Q: What is the target?

A: It is an MqsA family antitoxin from a type II toxin-antitoxin system of the Bacteroidota/Chlorobiota group, possibly just one domain.

Q: The binder is a nanobody, and both chains are numbered sequentially.

Target: MMKKFEYCFLCSGVLVGQQVTKIQTWKGELVGIIENVPAWVCNQCGERYYDAPTLEKIDVLLSKREQPKKNLIVPAYEF

Starting nanobody: DVQLVESGGGLVHPGGSLRLSCAASGRTSSLYAMGWFRQAPGKDREFVAAINLKTGSAYYADSVQGRFTISRDNDKNSVYLQMNSLKPEDTAVYYCAAKRGSRGSGSRGKIDYWGRGTQVTVSS

Folding the sequences together gives this model.
């Protein structure tokens, strides 16, 4: 079991392991979301940190080799 | 008293690779972590990657999207940033940064030392 006390690189906070929802954009447009991404999140400033295996898995999911679990209908408005 | 010296910056085509190095000298035994920030013209300095010098755990910002790898060589008091699949948006001055340990080491939770930066330019 890998329980380490790591500190935020940007501030004095503690990195807390949790799962986050990651929003993906391309040229400013929402192209998808990835749920339950493991991340280290600073409990003080909220900065998110990812390890290399996690980033590799994200890359695989977004390379269009995986089918989405579900599709979302998101309203878009013009100002 | 720690000095950080970056090297390895340069001009590269999109899709290319560069390896940045940062050598630390002076009272390096107090260092807890080292890493990289970058700053593009007209933008705020942003975190890129960091490595815990005691455990070897490496951490990355989302923006690098698995394209960069940080590593360490404790015998040389050095860290490296391997940057692959470079994009024009990676163009920036890259700064080495170092953070002292939490106990008896002065300031905690802040970047204690900065290098002078090395320019990375990704252009066709």
């Amino acid at each position: 079991m890998m329980k380490k006390f790591e500190y935020c690189f940007l501030c004095s906070g503690v990195l807390v392991g949790q799962q986050v929802t990651k929003i993906q954009t391309w040229k400013g447009e929402l192209v998808g979301i990835i749920e339950n991404v493991p991340a280290w999140v600073c409990n003080q400033c909220g900065e998110r940190y990812y390890d290399a295996p996690t980033l590799e898995k994200i890359d695989v999911l977004l390379s269009k080799r995986e089918q989405p679990k579900k599709n979302l209908i998101v309203p878009a408005y013009e100002f | 008293d720690v000095q950080l010296v970056e090297s390895g910056g340069g001009l590269v085509h999109p899709g290319g690779s560069l390896r940045l190095s940062c050598a630390a000298s002076g009272r390096t035994s107090s260092l807890y972590a080292m890493g990289w920030f970058r700053q593009a013209p007209g933008k705020d300095r942003e975190f890129v990657a960091a490595i815990n010098l005691k455990t070897g755990s490496a951490y990355y910002a989302d923006s690098v999207q698995g394209r960069f790898t940080i590593s360490r060589d404790n015998d040389k008091n050095s860290v490296y940033l391997q940057m692959n699949s470079l994009k024009p948006e990676d163009t920036a001055v890259y700064y080495c940064a170092a953070k002292r340990g939490s106990r008896g080491s002065g300031s905690r939770g802040k970047i204690d030392y900065w290098g002078r930066g090395t320019q990375v330019t990704v252009s066709s």

Where is the site?

A: It spans the target's loop residues Lys4 to Ser12, Val14 and Asp51, strand residues Leu15, Lys22, Trp40 and Arg48 to Tyr50, and helical Ala52 and Leu55. All structures and binding effects here are computed, not measured. Each variant is compared with the reference, the best design so far.

Q: What does the nanobody gain or lose with M34Y in CDR1 and Y59L in CDR2?

A: The start has no reliable pose, so the old contacts are unknown. The pair is predicted to strengthen binding greatly and becomes the reference. Leu59 nestles against target Phe5, Phe9, Trp40, Tyr49 and Asp51, while Tyr34 makes no lasting contact. Leucine plausibly suits this largely aromatic patch, though neither substitution is isolated.

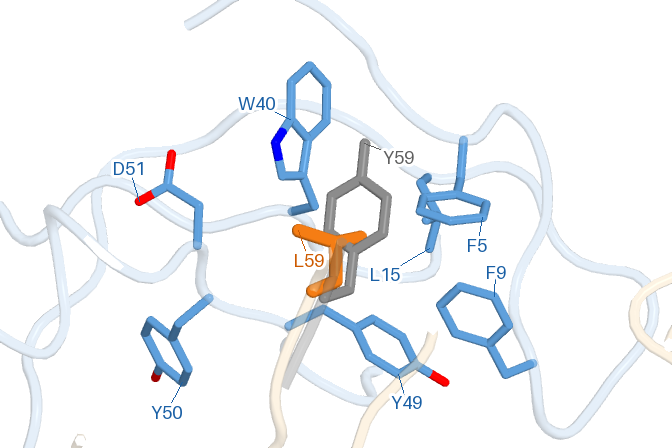
Y59L near target Phe5, Phe9, Trp40 and Tyr49, with the old side chain gray, the new orange and target residues blue. Dashes in these pictures mark polar contacts in a single prediction; the text counts only contacts that most of the models share.

Q: What about A33F in CDR1 with G106I in CDR3?

A: Ala33 grazes target Phe5, and Gly106 grazes target Tyr7. Computed binding holds about level, so the reference stays. Phe33 meets target Phe5 and Phe9, and Ile106 meets target Glu6 and Tyr7, but binder Tyr32 loses its packing on Phe5, perhaps cancelling any gain.

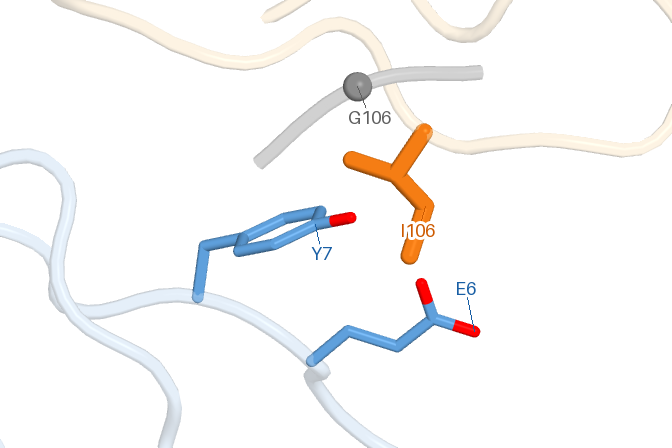
G106I beside target Glu6 and Tyr7.

Q: And A50N in CDR2 with K99H in CDR3?

A: Ala50 rests on target Phe5 and Phe9, while Lys99 has no regular partner. Computed binding goes down sharply, and no dependable pose remains. A polar amide may fit poorly against those rings, although His99 could contribute.

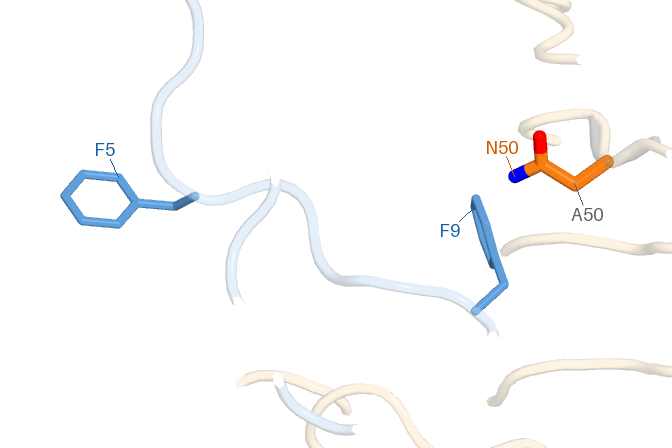
A50N beside target Phe5 and Phe9.

Q: How does I51A in CDR2 fare with S107G in CDR3?

A: Ile51 brushes target Phe5, and Ser107 brushes target Tyr7. The variant is predicted to weaken binding. Both light contacts persist, so they do not explain the decline.

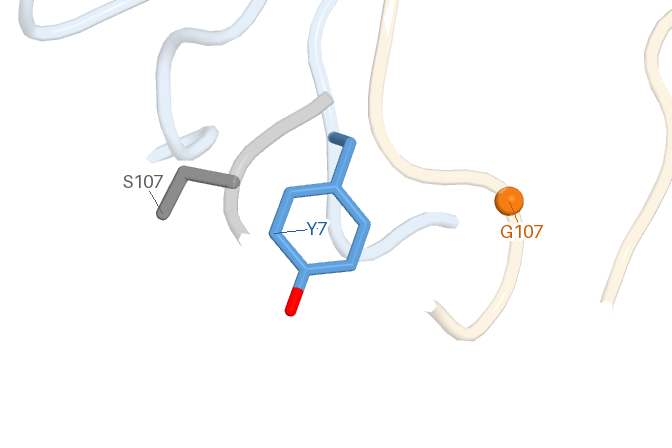
S107G near target Tyr7.

Q: What follows from G106R and R108K, both in CDR3?

A: Gly106 skims target Tyr7, and Arg108 skims target Tyr7 and Ser12. Computed binding is essentially unchanged, and the reference stands. Lys108 lies against Tyr7, while Arg106 finds no stable partner. This edge of the interface seems fairly tolerant.

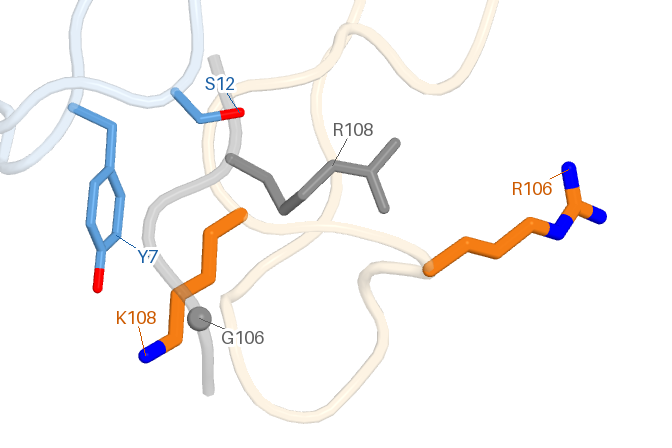
R108K and G106R near target Tyr7 and Ser12.

Q: What does L59K do alongside S105G in CDR3?

A: Leu59 occupies the target's aromatic patch, and Ser105 has no consistent contact. The pair is predicted to weaken binding severely, leaving the pose uncertain. Burying a charge among aromatic rings is probably costly, though Gly105 might also loosen its loop.

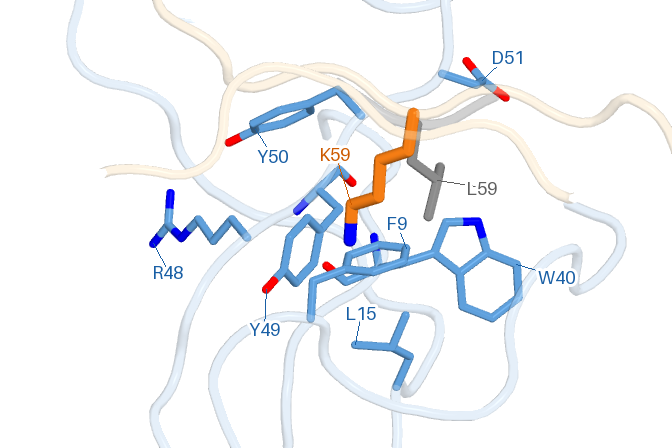
L59K laid onto the reference pose near target Phe9, Trp40 and Tyr49.

Q: And L59Y with S105G?

A: Again Leu59 leaves the aromatic patch, and Ser105 has no contact to lose. Computed binding goes down steeply, with no trustworthy pose. Restoring the original tyrosine may crowd the patch, but the shared S105G prevents a firm conclusion.

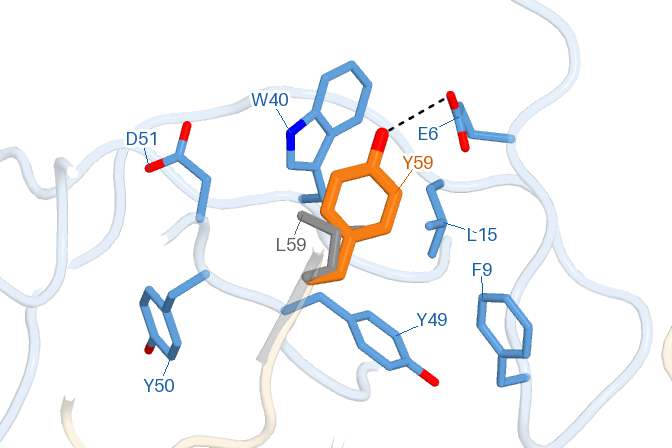
L59Y near target Phe9, Trp40 and Tyr49.

Q: What happens with S57P in CDR2 and R108A?

A: Ser57 lies against target Lys4, and Arg108 lightly touches target Tyr7 and Ser12. This is predicted to weaken binding greatly. Pro57 still meets Lys4 and Ala108 rests on Tyr7, so contacts explain little. Proline may strain the CDR2 backbone.

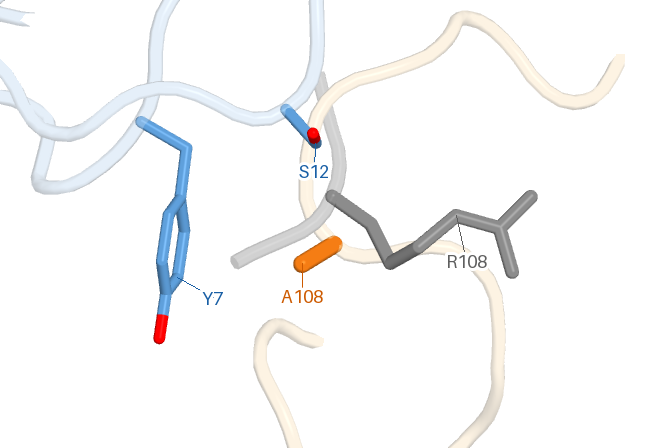
R108A near target Tyr7 and Ser12.

Q: Suppose L59Y comes with G109Q in CDR3?

A: Leu59 sits in the aromatic patch, and Gly109 grazes target Cys8, Cys11 and Ser12. Computed binding goes far down, and the pose becomes unreliable. Tyrosine has now fared badly with different partners, suggesting that leucine matters, though losing the glycine could also hurt.

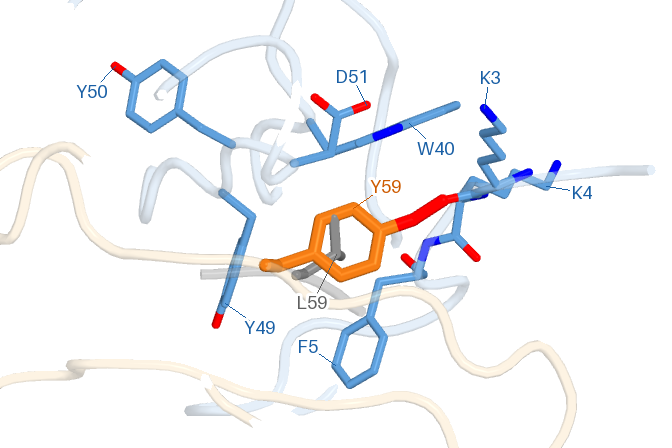
L59Y near target Phe5, Trp40 and Tyr49.

Q: What about L59F with K110R in CDR3?

A: Leu59 contacts the target's aromatic rings, while Lys110 just reaches target Cys11. The variant is predicted to weaken binding heavily and has no settled pose. Since lysine to arginine is conservative, the rigid phenylalanine is the likelier cause, implying that hydrophobicity alone is insufficient.

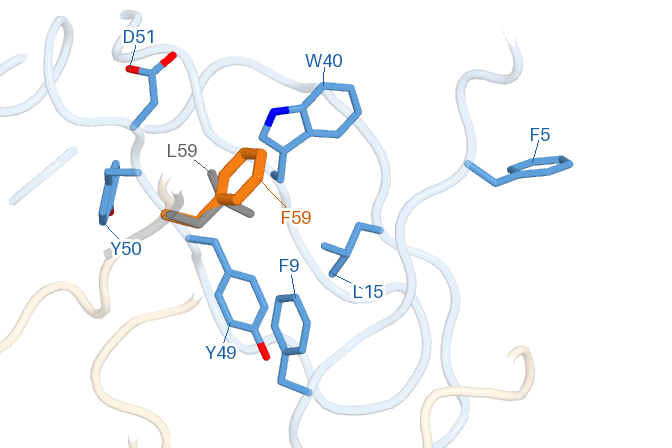
L59F among target Phe5, Phe9, Trp40 and Tyr49.

Q: How do A50R and S105T fare?

A: Ala50 sits against target Phe5 and Phe9, and Ser105 makes no regular contact. Computed binding goes down sharply. The pose shifts: Arg50 keeps Phe9 and forms a salt bridge with target Glu6, which also hydrogen-bonds to binder Asn52 and Ser57. Thr105 stays unengaged. However, binder Tyr32 and Asn52 lose Phe5, and Asn52 loses its bond to the target's Lys4 backbone. The new polar contacts apparently cannot repay that disruption.

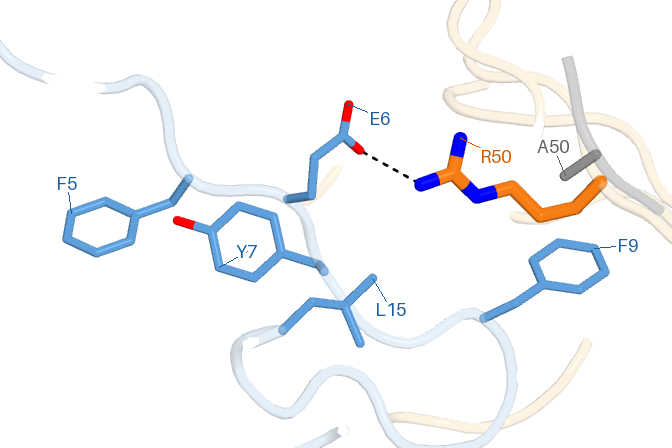
A50R near target Phe5, Glu6 and Phe9.

Q: And A33T with L59Q?

A: Ala33 brushes target Phe5, and Leu59 fills the aromatic patch. Together the substitutions are predicted to weaken binding greatly, and no credible pose emerges. Both bring polar groups toward a hydrophobic surface, so either could be responsible.

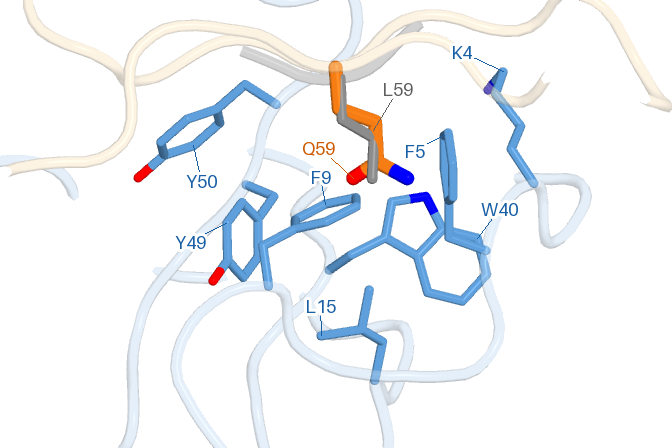
L59Q laid onto the reference pose near target Phe5, Phe9 and Trp40.

Q: What comes of G109P and I111H in CDR3?

A: Gly109 skims target Cys8, Cys11 and Ser12, and Ile111 skims target Phe9. Computed binding goes down by a wide margin. Pro109 retains only a faint touch on Ser12, and His111 has no lasting contact. The loop may need glycine's flexibility or isoleucine's hydrophobicity.

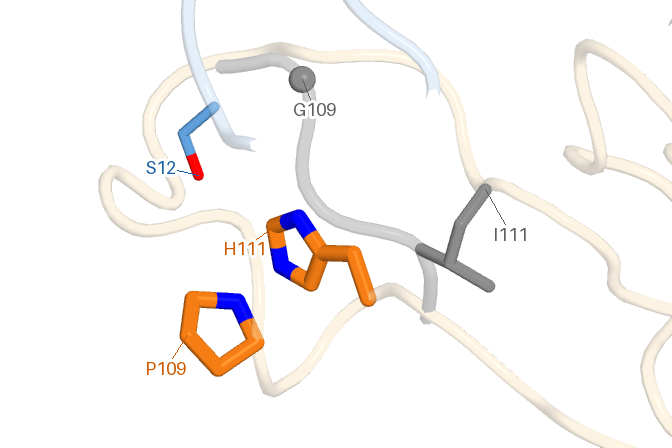
G109P and I111H with target Ser12.

Q: What about I51Y with L59I?

A: Ile51 grazes target Phe5, while Leu59 meets target Phe5, Phe9, Trp40, Tyr49 and Asp51. The pair is predicted to weaken binding. Tyr51 still only grazes Phe5. Ile59 keeps Phe5, Phe9 and Tyr49 and adds target Tyr50, but loses Trp40 and Asp51. Branching nearer the backbone may spoil the fit.

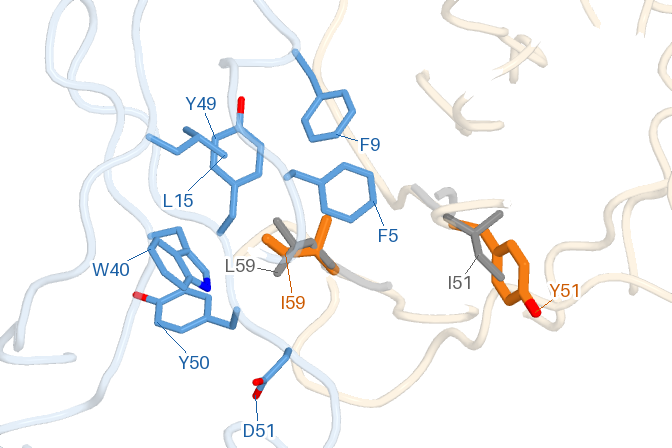
L59I and I51Y with target Phe5, Phe9, Trp40 and Tyr49.

Q: And L59I with G109N?

A: Leu59 spans the aromatic patch, and Gly109 brushes target Cys8, Cys11 and Ser12. Computed binding goes down steeply. Ile59 holds only target Phe5 and Tyr49, and Asn109 just touches Cys11. Binder Ala33 and Lys99 pick up target Phe9, and binder Tyr60 meets target Asp51, apparently without compensating. Every replacement of Gly109 accompanies a large loss, though never alone.

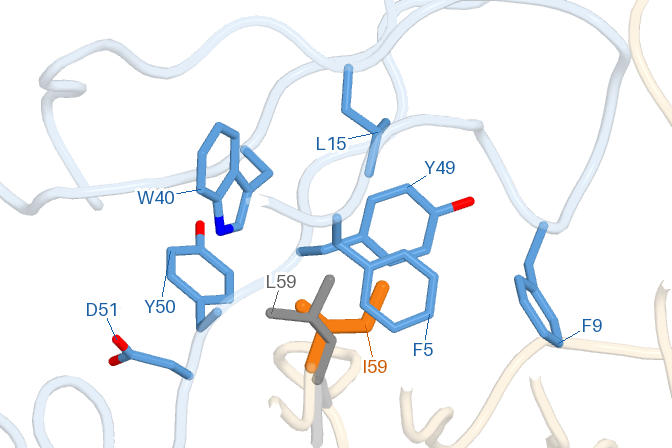
L59I near target Phe5, Phe9 and Tyr49.

Q: What do T55S and S57Y do in CDR2?

A: Thr55 has no stable contact, and Ser57 rests on target Lys4. The pair is predicted to strengthen binding and becomes the reference. Ser55 now meets Lys4. Tyr57 lies against target Lys4, Phe5 and Asp51, and hydrogen-bonds to target Trp40 and Asp51, while binder Ala33 settles onto Phe5. A ring with a polar tip seems suited to this mixed surface, though Ser55 may share the credit.

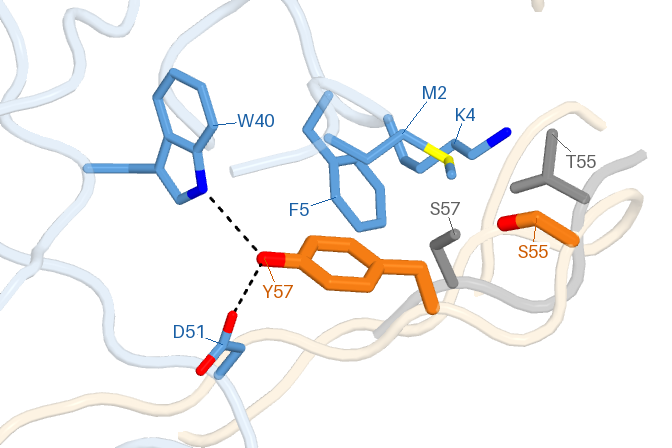
S57Y and T55S near target Lys4, Phe5, Trp40 and Asp51.

Q: How does L59A with S105G compare with this reference?

A: Here Leu59 contacts target Phe5, Phe9, Trp40, Tyr49, Tyr50 and Asp51, and Ser105 grazes target Glu6. Computed binding goes down sharply. Ala59 reaches only Phe5, Gly105 disengages, and binder Ala33 loses its packing on Phe5. Alanine is probably too short to fill the patch.

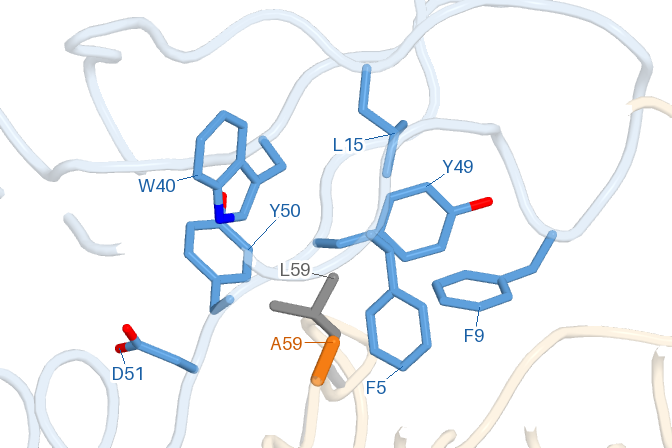
L59A amid target Phe5, Phe9, Trp40 and Tyr49.

Q: What about I51T with R108T?

A: Ile51 brushes target Phe5, while Arg108 now lies against target Tyr7 and hydrogen-bonds to the target's Ser12 backbone. Computed binding hardly moves, so the reference stays. Thr51 still brushes Phe5, and Thr108 only skims Tyr7, suggesting that the arginine's hydrogen bond is dispensable.

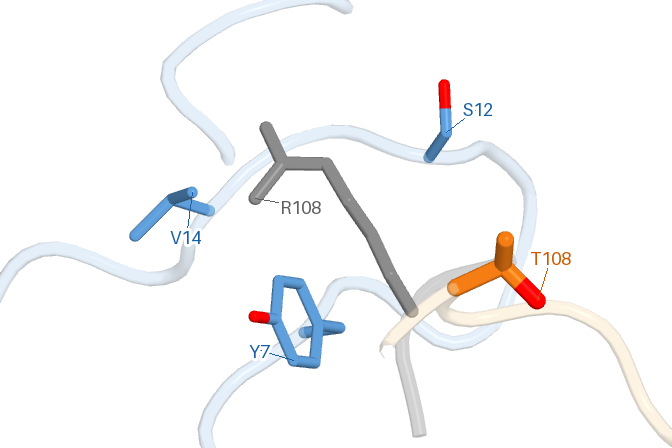
R108T near target Tyr7, Ser12 and Val14.

Q: And Y32R in CDR1 with Y57E?

A: Tyr32 rests on target Phe5 and hydrogen-bonds to the target's Lys4 backbone. Tyr57 contacts target Lys4, Phe5, Trp40 and Asp51. The variant is predicted to weaken binding greatly. Arg32 has no enduring contact, and Glu57 keeps only Lys4. Binder Ala33 loses its packing on Phe5, and binder Arg108 trades its bond with target Ser12 for one with target Tyr7. Stripping the rings from around Phe5 probably hurts, and Glu57 may repel Asp51.

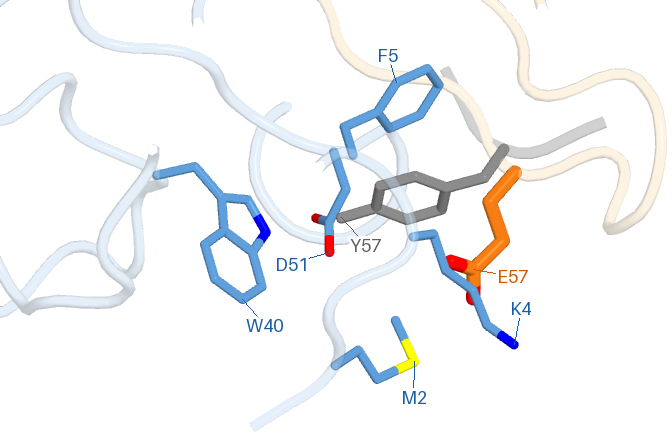
Y57E near target Lys4, Phe5, Trp40 and Asp51.

Q: Which design is best overall?

A: The one carrying M34Y, T55S, S57Y and Y59L. Its computed binding is far above the start's, and its interface is predicted with confidence.

Final nanobody: DVQLVESGGGLVHPGGSLRLSCAASGRTSSLYAYGWFRQAPGKDREFVAAINLKSGYALYADSVQGRFTISRDNDKNSVYLQMNSLKPEDTAVYYCAAKRGSRGSGSRGKIDYWGRGTQVTVSS

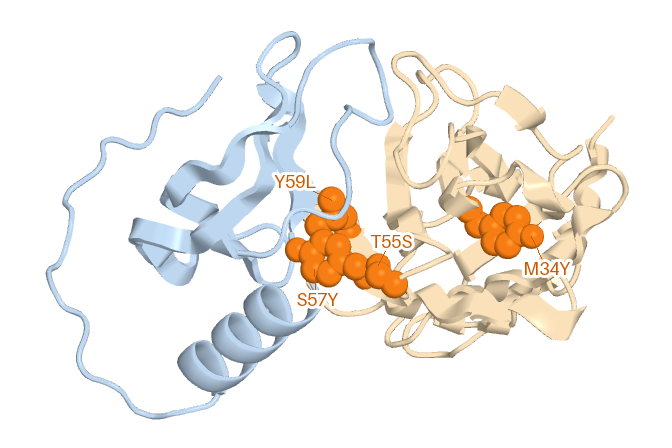
The final complex, with the target pale blue, the binder pale orange and side chains that differ from the start as orange spheres.

Q: What does this target want from a binder?

A: The predictions favor close packing around target Phe5 and Phe9. On the binder, that means leucine at 59 in the aromatic patch, small nonpolar alanine at 50, and tyrosine at 57 bonding to target Trp40 and Asp51, with Ser55 alongside. Binder Tyr32, Ala33 and Asn52 also cover Phe5, with Tyr32 and Asn52 bonding to the target's Lys4 backbone.

The binder's framework contributes too, though no variant probes it. Phe37 and Phe47 cover target Leu10, Tyr60 pairs backbones with target Tyr50, and Asp62 forms a salt bridge with target Lys22.

Binder positions 106 and 108 appear more forgiving. The predictions discourage replacing Leu59 or Gly109, larger polar residues at 50, proline at 57, and charges in place of Tyr32 and Tyr57. Because substitutions come in pairs, each single-position preference remains an inference.